Biochemist: What surface does this 65-residue minibinder cover on its target, an arylsulfatase from the Terrabacteria group?

The target sequence is: MKRLSEGSVINIKNKSHAVTTEVVVPADGGSGVLIAQGGQYGGWSLYLHEGRLAYCYNMFGLQQYKTYSEGTVTPGEHQVRVEFSYDGGGLGKGGDVALFVDGEQVGSGRVEATVPMIFSADETTDLGEDTGTSVSDDYAPGASSFNGRVKWVQIDIDEAAENPDHFITPEERLRIAMARQ

The starting binder is: GGYVPIYEEYDEDDGTRTTVYRNPDTNTTLIVIEHPKYANIYIRMTPKASTEFIELLTEEERRRQ

Predicted starting complex, target first:
């Protein structure tokens, strides 16, 4: 993506959005980053921490807003999802966070203020790890690899994020996957 | 079906392929990011959210020429 920045392609700043991924959680429990953008000076991360689904929004390295599931994600195949409901009314406002596993809400939280312009320019979007500096202080740099498997990630922005089932059906996944064919 | 490709970019150094599709029936934009070592990332946005992105694609295409 050298001709277009990843921030331009994956632009969730100051917008309602949802991040959904299908993962395989190993038998002894899940840990590690599923997808992250940015680093210790600004970004976001969806990860498993001590078996719990977790989301961190890092505001310029000044504040980390973390949301955790109430329980652990059990071993096996799951669709996990974070929904961010932006307050609106300009840049740098806040938003509400909801976490879902297989369409059921498992956590809630809030980001009091969002990054108005850019995350860290030195950080990339990473799958199955958070390379470089860590978005969340729940994991150390270089110690963020997911111990399971990420099958796919889907990011839905603004009205596309609205999903009353909080789950992307196999039919919709097939329709999206067949876009290249 | 329903998605029509409107832009494609391949990064030879990184190995990343980015393809942009438009669904004219729903007026949605779908971005598919592929790399041989990683799972695919799919980004879906409505026309409102994609206006700035589409303008960026148009500017990038003009610079290529």

Structural biologist: It covers an exposed strand edge and the helices and loops near both ends of the target chain. The binder's fourth strand pairs with the backbone of target Val153, Ile155 and Ile157. All structures and outcomes discussed here are computed predictions, not experimental measurements. Each trial is compared with the template, meaning the best design so far.

Biochemist: What does Thr16Trp/Leu30Trp do to the starting binder?

Structural biologist: It ranks about the same, so the template stays. On the second strand, Trp16 only grazes target Lys2 and Leu127. On the third, Trp30 keeps leucine's contact with target Ile176 and also reaches Gln154 and Glu172. However, binder Arg44 loses its salt bridge to that glutamate, which may offset the added packing.

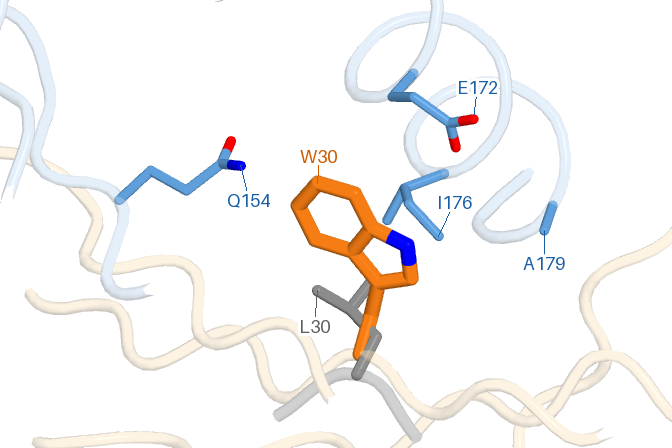
Leu30Trp is shown with the old side chain in gray, the new one in orange, and target Gln154, Glu172 and Ile176 in blue. Dashes in these pictures mark polar contacts in a single prediction; some don't hold up in repeat predictions, and the text doesn't count them.

Biochemist: How about Tyr21Asp/Leu56Ile?

Structural biologist: That pair ranks lower. Tyr21, on the second strand, rests against target Arg180, which the shorter aspartate hardly reaches despite its complementary charge. In the binder's helix, Ile56 meets target Ser8 more fully than leucine does. Losing the aromatic contact is a plausible cause, though the changes are not separated.

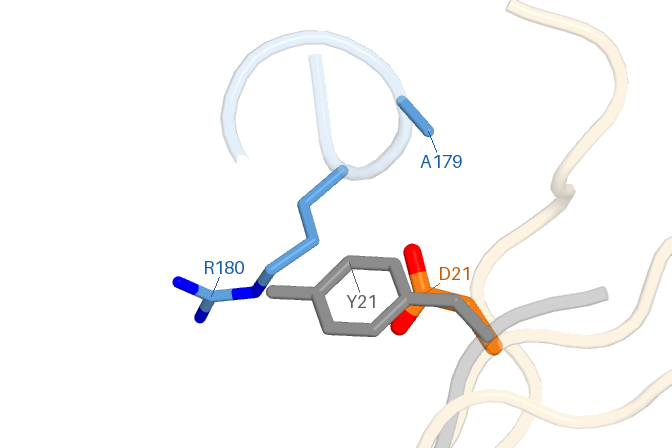
Tyr21Asp is shown with target Ala179 and Arg180.

Biochemist: And Gly1Ser/His35Asp?

Structural biologist: The predicted effect is positive, and this becomes the template. Ser1 brushes target Met178 and Ala179, where glycine has no lasting contact, and binder Glu9 gains contact with target Lys2. Loop position 35 has no steady partner before or after. These small differences do not clearly explain the gain.

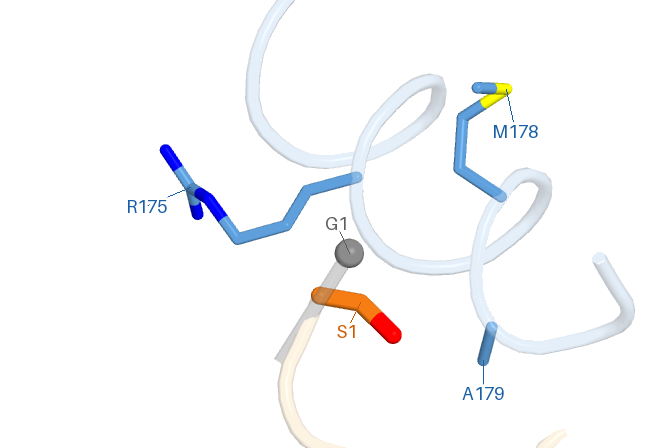
Gly1Ser is shown with target Arg175, Met178 and Ala179.

Biochemist: What happens with Ile41Phe/Arg64Tyr?

Structural biologist: It underperforms in silico. On the fourth strand, Phe41 keeps target Val153 but trades Leu127 for Ile10, Ile35 and Ile155. In the helix, Tyr64 still lies against target Arg3 but lacks arginine's hydrogen bond to its backbone. Either change could be responsible, and touching more residues is evidently not enough.

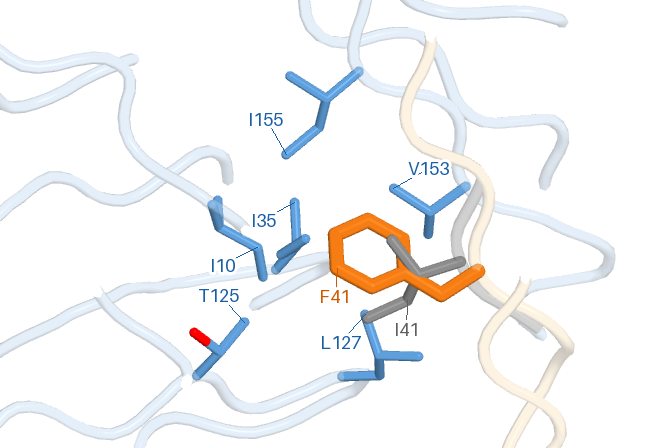
Ile41Phe is shown with target Ile10, Ile35, Leu127, Val153 and Ile155.

Biochemist: What about Tyr42Lys?

Structural biologist: It ranks far lower. Tyr42 sits in the pairing strand, its backbone bonded to target Val153 and Ile155 and its ring against Gln154, Arg173 and Ile176. With lysine, the binder cannot be placed reliably, so its contacts are unknown. A flexible, positive side chain may be a poor substitute for a ring beside target Arg173.

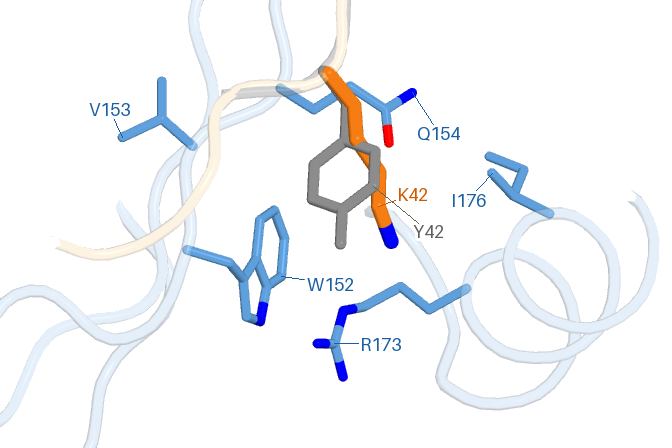
Tyr42Lys is shown with target Val153, Gln154, Arg173 and Ile176.

Biochemist: How does Glu34Asp/Phe53Trp fare?

Structural biologist: It is a poorer predicted binder. Asp34, on the third strand, preserves the salt bridge to target Arg180. In the helix, Trp53 only skims target Ser8, against which phenylalanine sits snugly, and binder Glu9 loses target Lys2. The larger ring may fit less well, but the shorter acid could also contribute.

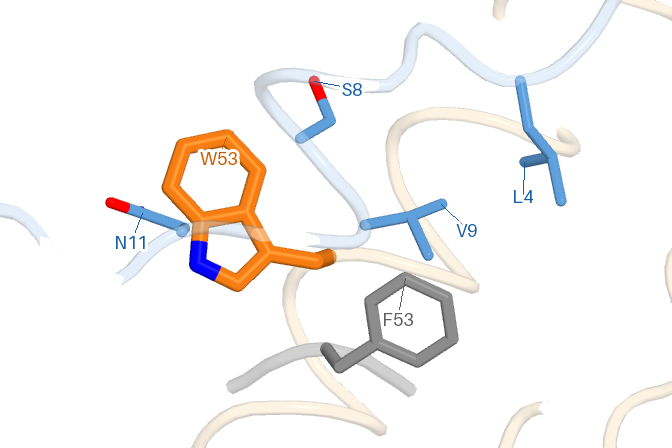
Phe53Trp is shown with target Leu4, Ser8 and Val9.

Biochemist: And Leu30Ile/Ala39Gln?

Structural biologist: The predicted effect is negative. Ile30 retains the contact with target Ile176. In the loop before the pairing strand, Gln39 keeps target Lys151 but loses Val150, and neighbouring binder Asn40 loses its backbone hydrogen bond to target Val153. This suggests that the entry into the strand is disturbed.

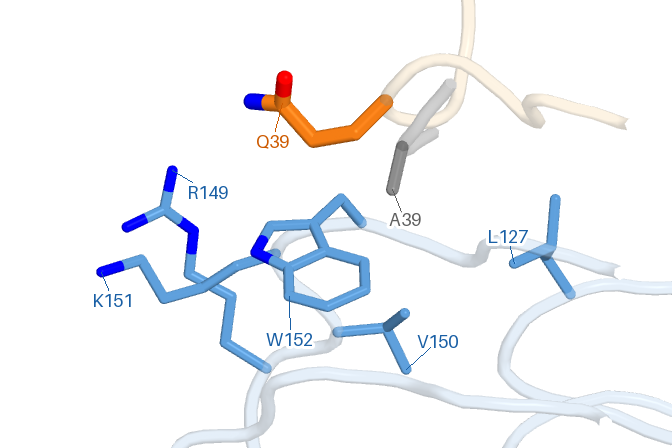
Ala39Gln is shown with target Val150, Lys151 and Trp152.

Biochemist: What comes of Asn40Gly/Arg64Leu?

Structural biologist: It is predicted to weaken binding. Gly40 maintains the backbone bond to target Val153, although glycine may loosen the loop. Leu64 still touches target Arg3 and removes a close pairing of positive charges, but, like tyrosine, it gives up the hydrogen bond. That bond may matter, though neither trial isolates it.

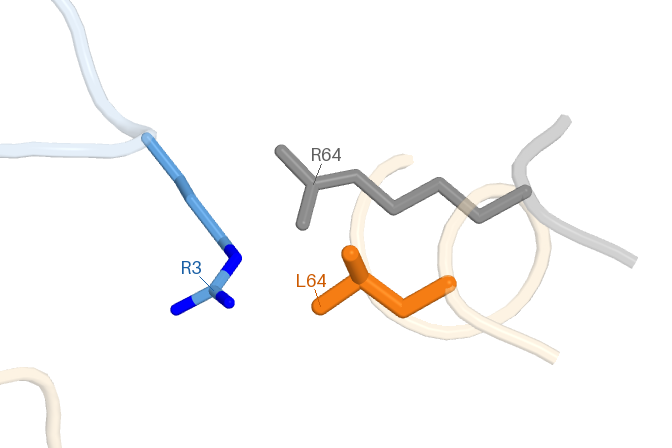
Arg64Leu is shown with target Arg3, with the old binder laid onto the new pose.

Biochemist: Where does Tyr42Phe/Glu61Lys land?

Structural biologist: It ranks lower than the template. Phe42 reproduces tyrosine's backbone bonds and ring contacts, while helix position 61 has no stable target contact in either form. Binder Glu9 does lose target Lys2. The missing hydroxyl or the charge reversal could matter, but the contacts leave the cause unclear.

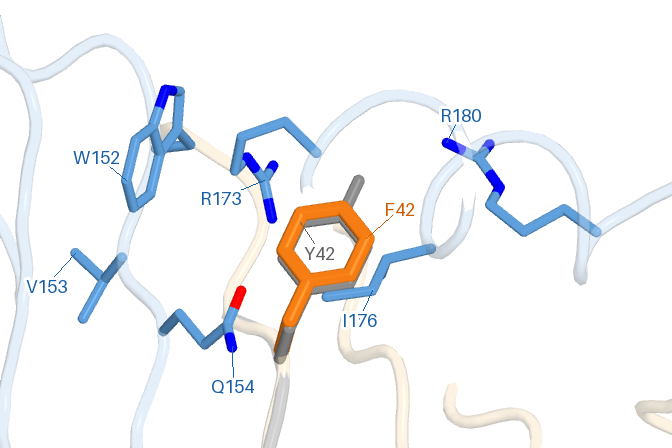
Tyr42Phe is shown with target Gln154, Arg173 and Ile176.

Biochemist: And Tyr42Trp?

Structural biologist: It underperforms by a wide margin in silico. No trustworthy binding arrangement emerges to compare with tyrosine's fit against target Gln154, Arg173 and Ile176. This template seems to accommodate the larger ring poorly, but there are no new contacts to say why.

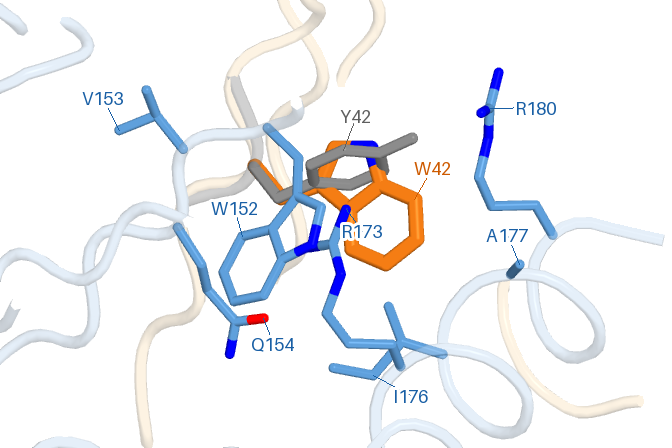
Tyr42Trp is shown with target Gln154, Arg173, Ile176 and Ala177.

Biochemist: What does Leu56Tyr/Thr58Lys do?

Structural biologist: It ranks far higher, and both helix changes enter the template. Where leucine only grazes target Ser8, Tyr56 lies against Leu4 and Ser8 and hydrogen bonds to the backbone of Ser5. Binder Asp14 also gains a salt bridge with target Lys2. Position 58 has no steady contact either way, so tyrosine's combination of ring and hydroxyl is the likelier explanation, although it is not tested alone.

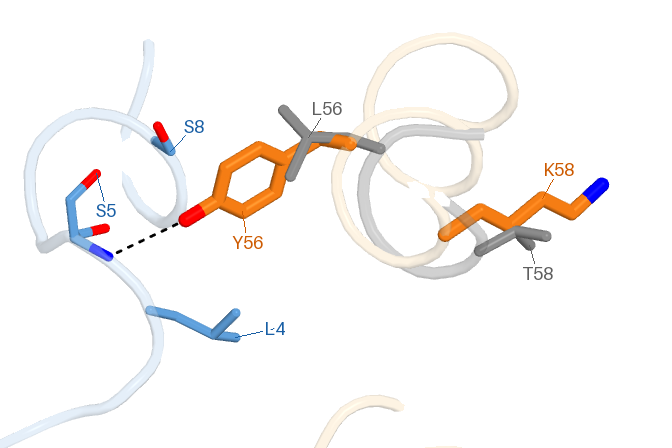
Leu56Tyr/Thr58Lys is shown with target Leu4, Ser5 and Ser8.

Biochemist: How about Tyr21Gln/Arg44Ala?

Structural biologist: The predicted effect is strongly negative, and the binder's placement becomes uncertain. In the template, Tyr21 leans on target Arg180, while Arg44, in the pairing strand, forms salt bridges with target Asp156 and Glu172. Alanine could still supply backbone bonds but cannot pair with those acids. Losing the ring, the charge or both may explain the drop.

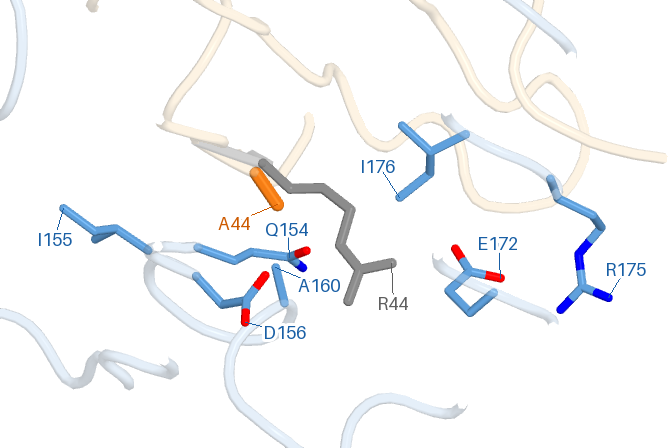
Arg44Ala is shown with target Ile155, Asp156 and Glu172.

Biochemist: What about Ala39Lys?

Structural biologist: That is a far poorer predicted binder. Like glutamine, Lys39 keeps target Lys151 and loses Val150. The bridge from binder Asp14 to target Lys2 also disappears. This loop position probably suits a small side chain, and a positive charge beside target Lys151 may add a penalty.

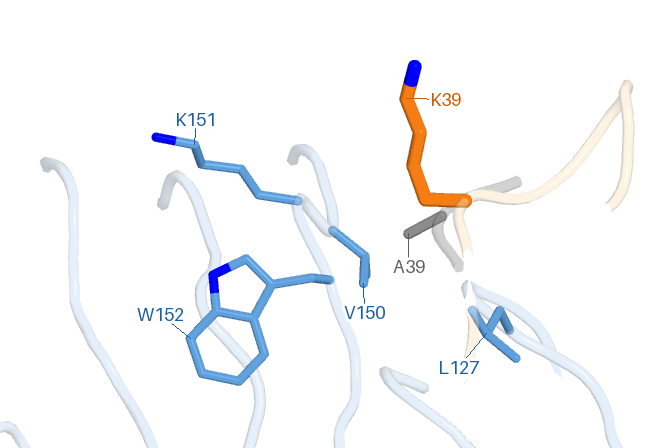
Ala39Lys is shown with target Leu127, Val150 and Lys151.

Biochemist: And Thr46Gly?

Structural biologist: It outperforms the template in silico and is carried forward. Just past the pairing strand, Thr46 hydrogen bonds to target Glu159 and touches Ala160. Gly46 instead makes a backbone bond with target Ile157, while binder Pro47 takes up contact with Glu159. Glycine's flexibility may extend the strand pairing, outweighing the packing lost between binder Ile43 and Met45 and target Ile155 and Ile157, respectively.

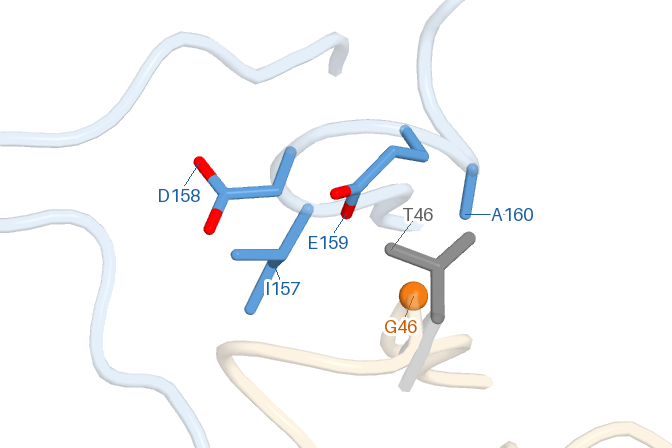
Thr46Gly is shown with target Ile157, Glu159 and Ala160.

Biochemist: What happens with Ser1Gly/Tyr42Trp?

Structural biologist: The predicted effect is roughly neutral, so the template stays. Gly1 gives up serine's light contacts, while Trp42 keeps tyrosine's interactions and adds target Ala177. Binder Tyr3 gains backbone bonds to target Ala179 and Gln181, but binder Glu34 loses its salt bridge to target Arg180. Tolerance of tryptophan thus appears to depend on the rest of the binder.

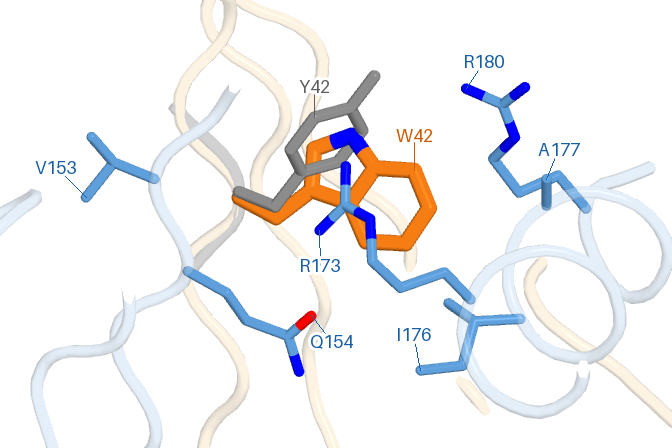
Tyr42Trp is shown with target Gln154, Arg173, Ile176, Ala177 and Arg180.

Biochemist: Which design is best overall?

Structural biologist: The one carrying Gly1Ser/His35Asp/Thr46Gly/Leu56Tyr/Thr58Lys. It ranks far higher than the start, and its interface is predicted with confidence.

Its sequence is: SGYVPIYEEYDEDDGTRTTVYRNPDTNTTLIVIEDPKYANIYIRMGPKASTEFIEYLKEEERRRQ

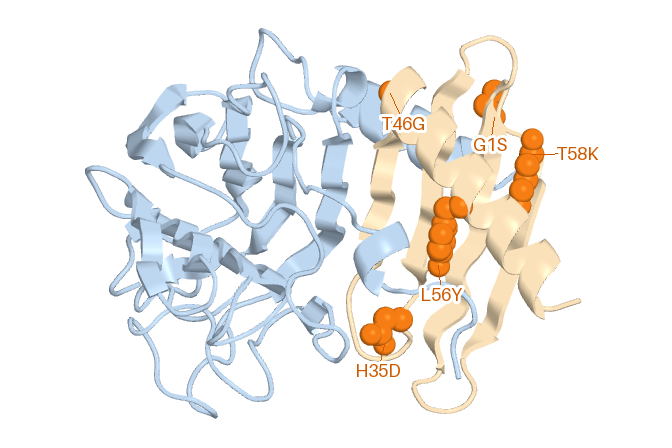
The final complex is shown with the target in pale blue, the binder in pale orange, and side chains that differ from the start as orange spheres.

Biochemist: So what does this target want from a binder?

Structural biologist: The predictions favor backbone pairing from binder positions 40, 42, 44 and 46 to target Val153, Ile155 and Ile157, with a small alanine at 39 and glycine at 46 at either end. Tyrosine is the most dependable choice at 42, and Arg44 complements target Asp156 and Glu172.

Around that strand, the evidence comes from paired changes. The favored design has Tyr56 against target Leu4, Ser5 and Ser8, supported by Phe53, with Arg64 bonded to the backbone of target Arg3, and Tyr21 and Glu34 meeting target Arg180.

The predictions argue against long side chains at binder position 39, lysine at 42, and removing Tyr21 and Arg44 together. Designs with extra bulk at 30, 41 or 53 show no predicted gain, and tryptophan at 42 is at best tolerated.